Reshaping an antibody Fv against a DUF3783 domain-containing protein

Target, a DUF3783 domain-containing protein from Eubacteriales: MALVLYHVEDAAKEKQLSALCRELHLTARRLTNADRDRAVAALCGEKVNANVQKAPAGYKLPEVLIFSGFAGEMLDVFLAAYKKAGIAPIPLKAVHTEYNNKWSLYTLCEELRREHAAMLLRGSFGK

Starting antibody Fv: VH: EVQLVESGGGLVQPGGSLRLSCAASGYTHLLYATHWVRQAPGKGLEWVARVLIYIRFLSYNQKFKGRFTLSVDNSKNTAYLQMNSLRAEDTAVYYCARNRLKWWGQGTLVTVSS VL: DIQMTQSPSSLSASVGDRVTITCRSSQSLSSFLMRESLHWYQQKPGKAPKLLIYTTSKLESGVPSRFSGSGSGTDFTLTISSLQPEDFATYFCSQDLNAPRTFGQGTKVEIK

Nothing here is measured in a lab: structures are predicted, and each effect is judged from the computed interface. Binder residues carry H: or L: for the heavy or light chain, and target residues have no prefix. Numbering runs sequentially along each chain.

At the start, the heavy chain meets the target from Gly72 to Lys84, a stretch containing acidic Glu73 and Asp76 and nonpolar Met74, Val77, Ala80 and Ala81. It also reaches Glu23 and Leu24. The light chain's first binding loop, CDR-L1, touches Leu75, Asp76, the strand from Lys93 to Val95, Trp103 and the helix bearing Leu112 and Glu115. Each candidate is compared with the parent sequence, the best design so far.

1. What is the verdict on H:His35Lys with L:Phe32Leu? Detrimental, the prediction says, so neither is kept. H:Lys35 turns a hydrogen bond to Glu73 into a salt bridge, but the pose shifts. L:Phe32 touches only Glu115, whereas the leucine reaches Trp103, Leu112 and their neighbours and takes over L:Leu33's backbone bond to Val95. L:Met34 loses Asn100 and Trp103. The rearrangement may cost more than the new contacts repay.

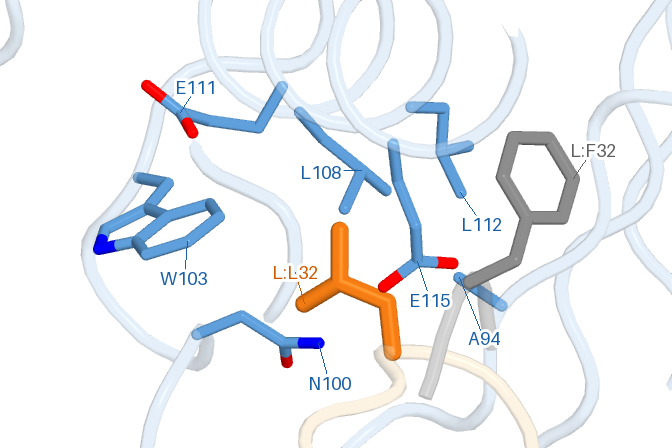
L:Phe32Leu near Trp103, Leu112 and Glu115, with the old binder laid onto the new pose, the old side chain gray, the new one orange and target residues blue. Dashes in these pictures mark polar contacts in a single prediction; the text goes by what most predictions agree on, which may be fewer bonds.

2. Does the candidate with L:Phe32Pro and L:Arg35Thr retain less affinity than the parent sequence? Yes, far less is predicted, and it is discarded. The substitutions remove the ring lying against Glu115 and the arginine that pairs with Asp76 and touches Leu75 and Val95. No reliable pose emerges, so lost charge pairing and a proline-constrained backbone are only possible explanations.

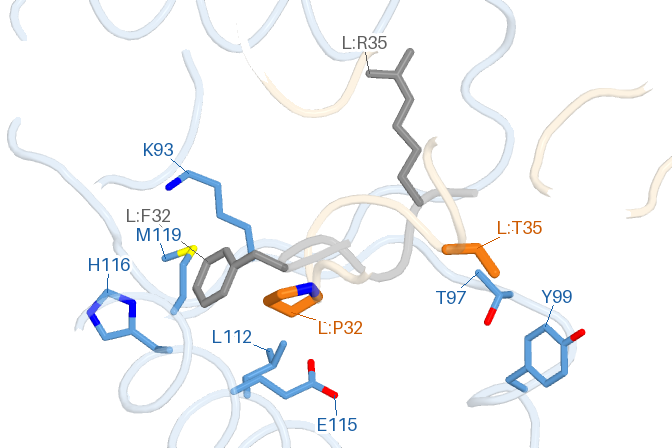
L:Phe32Pro and L:Arg35Thr, shown with Lys93, Tyr99 and Glu115.

3. Would the antibody bind better or worse after H:Leu30Ile and L:Arg101Lys? Neither: predicted binding is similar, and the parent sequence stays. H:Ile30 picks up a contact with His25 that leucine lacks, to no evident benefit. Neither arginine nor lysine at L:101 has a steady partner on the target.

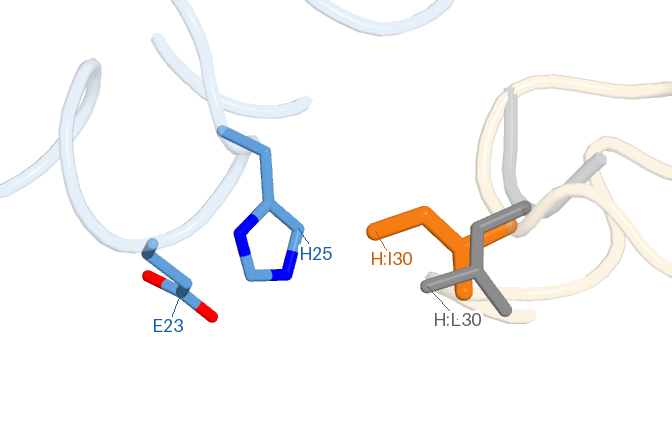
H:Leu30Ile beside Glu23 and His25.

4. How would you characterise the outcome of H:Leu52Phe with L:Arg35Asn? Predicted binding is greatly impaired, and both are dropped. H:Phe52 keeps Asp76 and Val77 but trades Glu73 for Ala80, while L:Asn35 only grazes Thr97. Asp76 loses its salt bridges to both L:Arg35 and H:Arg50. Leaving that acid unpaired plausibly outweighs the new strand contacts made by L:Phe32.

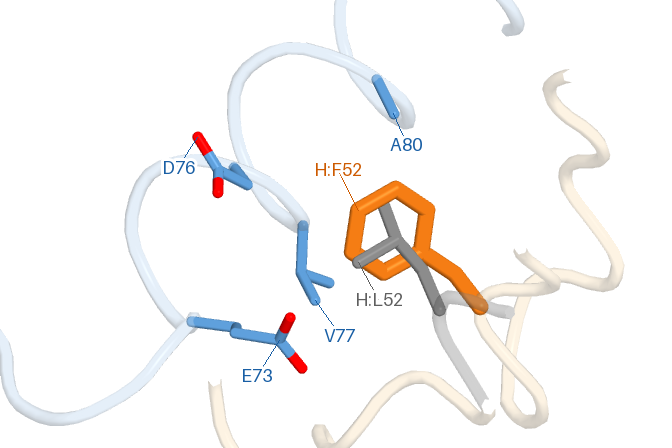
H:Leu52Phe among Glu73, Asp76, Val77 and Ala80.

5. Would you keep or drop H:Arg100Leu with L:Phe32Tyr? Drop it; modelled binding suffers badly. H:Leu100 retains Gly72 and the backbone hydrogen bond to Glu73 but no longer lies against that glutamate, and H:Ile55 loses Val77. L:Tyr32 keeps Glu115 and adds Met119. Removing a positive charge beside Glu73 is a likely cause, though neither substitution is tested alone.

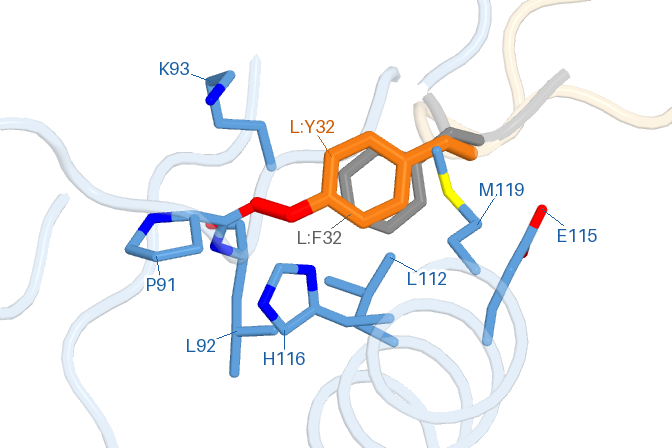
L:Phe32Tyr near Lys93, Glu115 and Met119.

6. What is the verdict on H:Leu31Tyr, H:Ala33Gly, H:Asn99Asp and L:Met34Arg together? Beneficial in the prediction, and all four enter the parent sequence. H:Tyr31 still covers Met74 and Val77 and adds a hydrogen bond to the Leu24 backbone. H:Gly33 gives up packing against Glu73 but keeps its backbone bond. L:Arg34 leaves methionine's largely nonpolar patch around Trp103 and takes over the Asp76 salt bridge from L:Arg35. H:Asp99 puts a like charge near Glu73, which nevertheless gains a salt bridge to H:Arg50. The added polar bonds may explain the gain, but no single substitution can claim it.

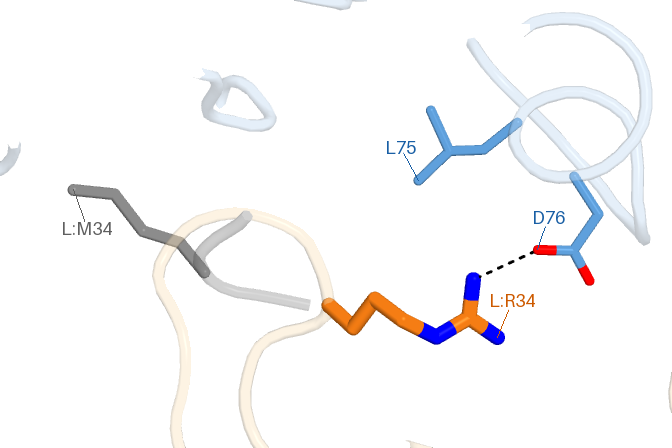
L:Met34Arg beside Leu75 and Asp76, with the old binder laid onto the new pose.

7. Does the candidate with H:Arg100Lys and L:Phe32Tyr retain less affinity than the parent sequence? No, it is predicted to hold more, and both carry forward. H:Lys100 preserves the positive charge and the contacts with Gly72 and Glu73. By now L:Phe32 sits against Trp103, Glu111, Leu112 and Glu115, its backbone bonded to Val95. Tyrosine keeps that seat and adds a hydrogen bond to Glu111. Either substitution could be responsible, and the contrast with candidate 5 suggests that the accompanying residues matter.

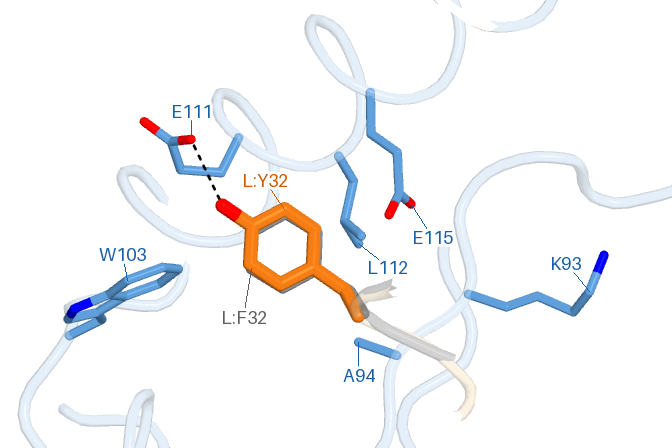
L:Phe32Tyr among Trp103, Glu111, Leu112 and Glu115.

8. Would binding be better or worse after H:Tyr31Arg, H:Arg50Lys, H:Phe57Gly and L:Leu33Ile? Far worse, as computed, so the parent sequence stands. H:Arg31 holds only Met74, losing Val77 and the bonds to Leu24 and Glu73. H:Lys50, shorter and without arginine's forked tip, bridges neither acid, and H:Gly57 has no side chain to reach Ala80. L:Ile33 keeps all of leucine's partners, which points to the heavy-chain changes as the cause.

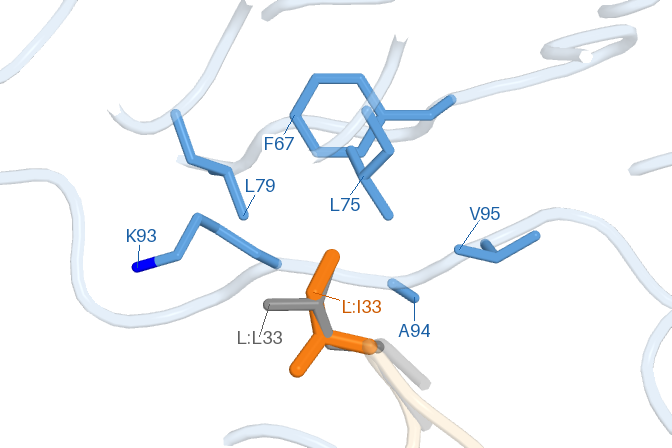
L:Leu33Ile among Phe67, Leu75, Lys93 and Ala94.

9. How would you characterise the outcome of H:Lys100Glu with L:Arg34Ser? Binding is expected to be severely impaired, and neither is retained. Glutamate puts a negative charge where lysine rests against Glu73, and serine cannot replace arginine's salt bridge to Asp76. A poor charge match is a reasonable inference, but there is no trustworthy pose to check it against.

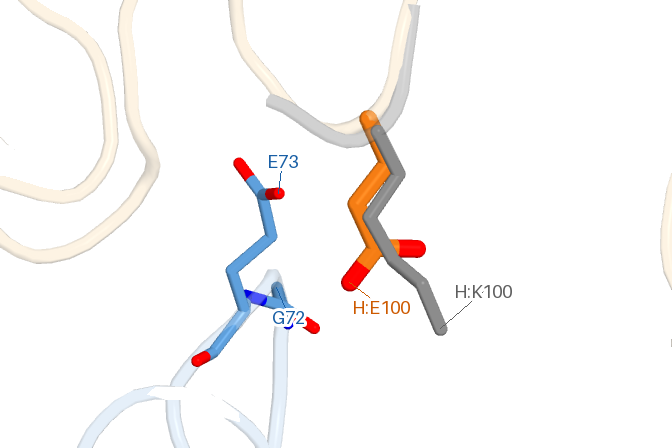
H:Lys100Glu near Gly72 and Glu73, with the candidate laid onto the parent's pose.

10. Would you keep or drop H:Phe57Met, L:Ser31Arg, L:Tyr32Asp and L:Leu33Ile? Drop them; predicted binding falls sharply. L:Asp32 loses Val95, Trp103, Glu111 and Leu112 and sets a negative charge beside Glu115, probably the main liability. However, L:Ile33 also loses Phe67 and Ala94, and H:Ile55 lets go of Ala80, Ala81 and Lys84. H:Met57 still meets Ala80, while L:Arg31, like serine, merely brushes Glu115.

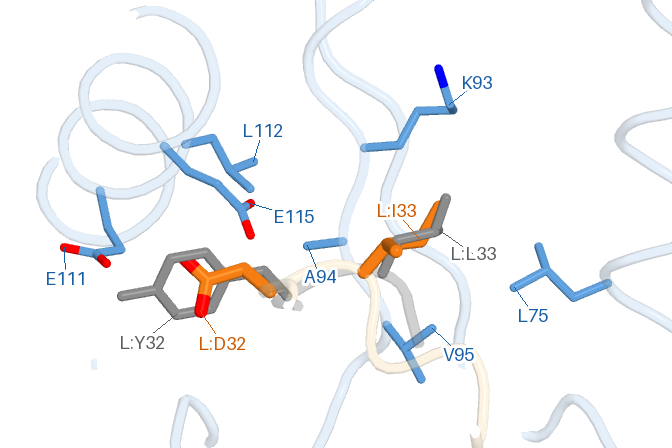
L:Tyr32Asp and L:Leu33Ile, shown with Leu75, Lys93, Glu111 and Glu115.

11. What is the verdict on L:Arg35Pro with L:Glu36Arg? Beneficial for predicted binding, and both join the parent sequence. L:Arg35, no longer paired with Asp76, rests on Tyr99 in the parent. Proline now meets Thr97, and L:Arg36 takes over Tyr99, whereas the glutamate has no steady contact. Proline may steady the loop, and removing an acid may suit this acidic site; the two effects cannot be separated.

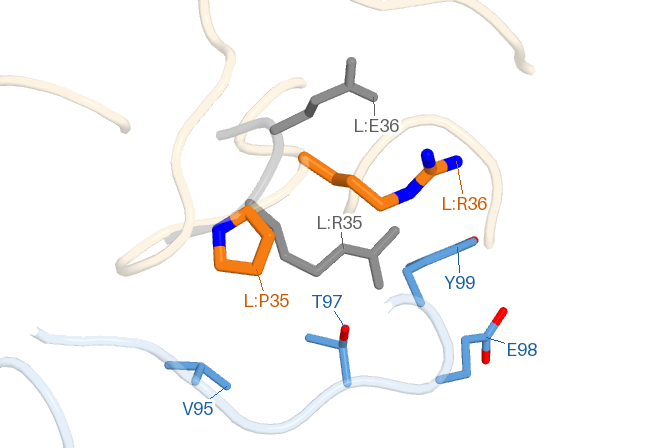
L:Arg35Pro and L:Glu36Arg beside Thr97, Glu98 and Tyr99.

12. Does the candidate with H:Ile55Val and L:Tyr32Leu retain less affinity than the parent sequence? No, the prediction is about the same, and the parent stays. The smaller H:Val55 loses Ala80 but holds Val77, Ala81 and Lys84. L:Leu32 gives up Ala94 and the hydrogen bond to Glu111 while preserving the other packing and both backbone bonds. Nonpolar bulk seems to matter more here than tyrosine's hydroxyl.

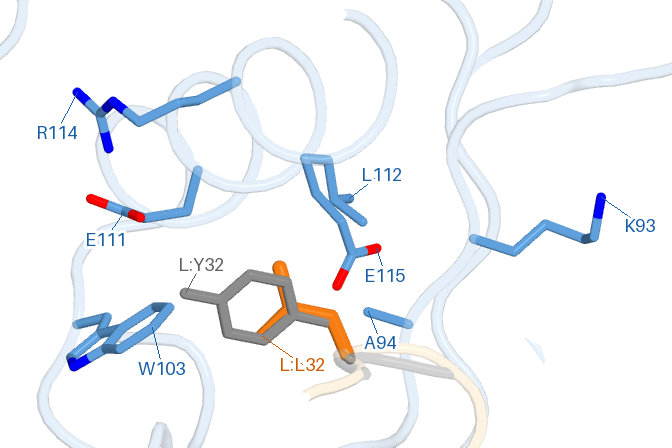
L:Tyr32Leu among Trp103, Glu111, Leu112 and Glu115.

13. Would the antibody bind better or worse after L:Tyr32Arg and L:Arg34Asn? Much worse, by prediction, so both are discarded. L:Arg32 keeps most of tyrosine's contacts and forms a salt bridge with Glu111. L:Asn34, short and neutral, loses Asp76 and finds no other partner. A new bridge to Glu111 apparently cannot make up for that loss, though placing a charge against Trp103 and Leu112 may also carry a cost.

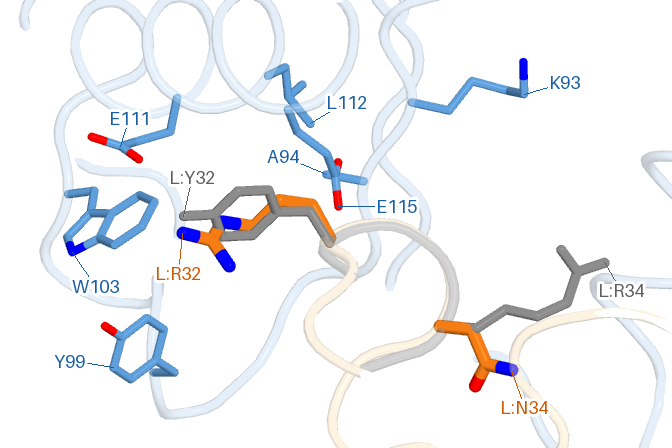
L:Tyr32Arg and L:Arg34Asn, shown with Tyr99, Trp103 and Glu111.

14. Would you keep or drop L:Tyr32Leu with L:Thr56Ala? Either way; modelled binding hardly shifts, and the parent sequence remains. Leucine again keeps the backbone bonds and most of the packing, and L:Leu33 picks up the Ala94 contact it releases. Position L:56 makes no steady target contact before or after, strengthening the case that the Glu111 hydrogen bond is dispensable.

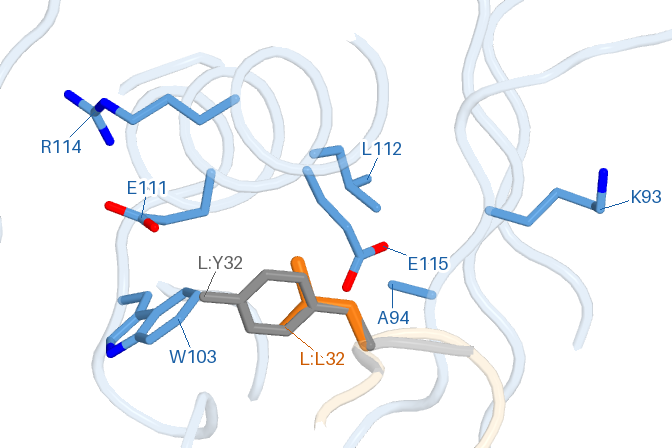
L:Tyr32Leu near Ala94, Trp103 and Glu111.

15. What is the verdict on H:Phe57Gln with L:Arg101Lys? Neutral, as predicted, and neither is adopted. H:Gln57 keeps Ala80 but loses the ring's contact with Lys84, and L:101 still has no steady partner. An aromatic side chain therefore seems unnecessary at H:57.

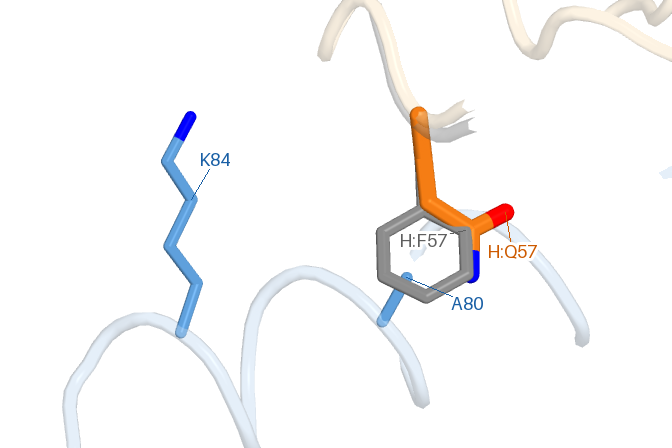
H:Phe57Gln beside Ala80 and Lys84.

The best design overall is candidate 11, predicted to bind far better than the start. It carries H:Leu31Tyr, H:Ala33Gly, H:Asn99Asp, H:Arg100Lys, L:Phe32Tyr, L:Met34Arg, L:Arg35Pro and L:Glu36Arg.

Final sequence: VH: EVQLVESGGGLVQPGGSLRLSCAASGYTHLYYGTHWVRQAPGKGLEWVARVLIYIRFLSYNQKFKGRFTLSVDNSKNTAYLQMNSLRAEDTAVYYCARDKLKWWGQGTLVTVSS VL: DIQMTQSPSSLSASVGDRVTITCRSSQSLSSYLRPRSLHWYQQKPGKAPKLLIYTTSKLESGVPSRFSGSGSGTDFTLTISSLQPEDFATYFCSQDLNAPRTFGQGTKVEIK

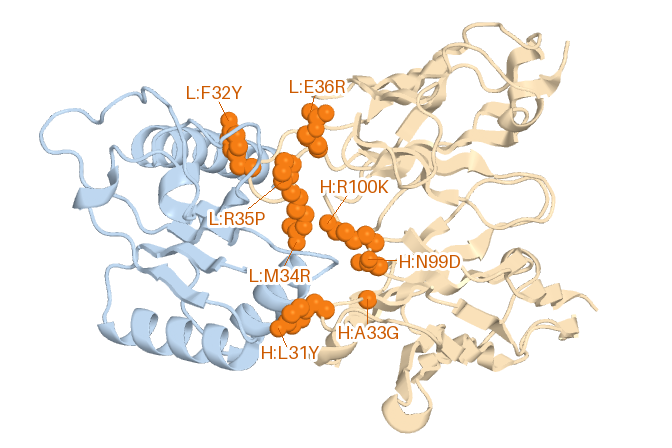
The final complex, with the target pale blue, the binder pale orange and side chains that differ from the start as orange spheres.

Against this target, the predictions favour positive partners for Glu73 and Asp76: arginine at H:50 bridging both, lysine or arginine at H:100, and a CDR-L1 arginine reaching Asp76. Once L:Arg34 fills that role, proline at L:35 with arginine at L:36 is favoured. H:His35 and the H:33 backbone supply further hydrogen bonds to Glu73.

They also favour nonpolar cover from Met74 to Ala81, provided by H:Tyr31, H:Leu52 and isoleucine or valine at H:55, with H:Tyr31 and H:Tyr54 bonding to the backbone at Leu24 and Glu23. At L:32 they favour a bulky, uncharged residue such as tyrosine or leucine, seated against Trp103 and Leu112 with its backbone bonded to Val95, while L:Leu33 covers Phe67 and Leu75. Positions H:30, H:57, L:56 and L:101 tolerate some change.

Because substitutions always come in groups, the cautions are inferences: avoid acids at H:100 or L:32, avoid stripping the heavy chain's contacts around Glu73 and Val77, and above all avoid leaving Asp76 without its light-chain arginine.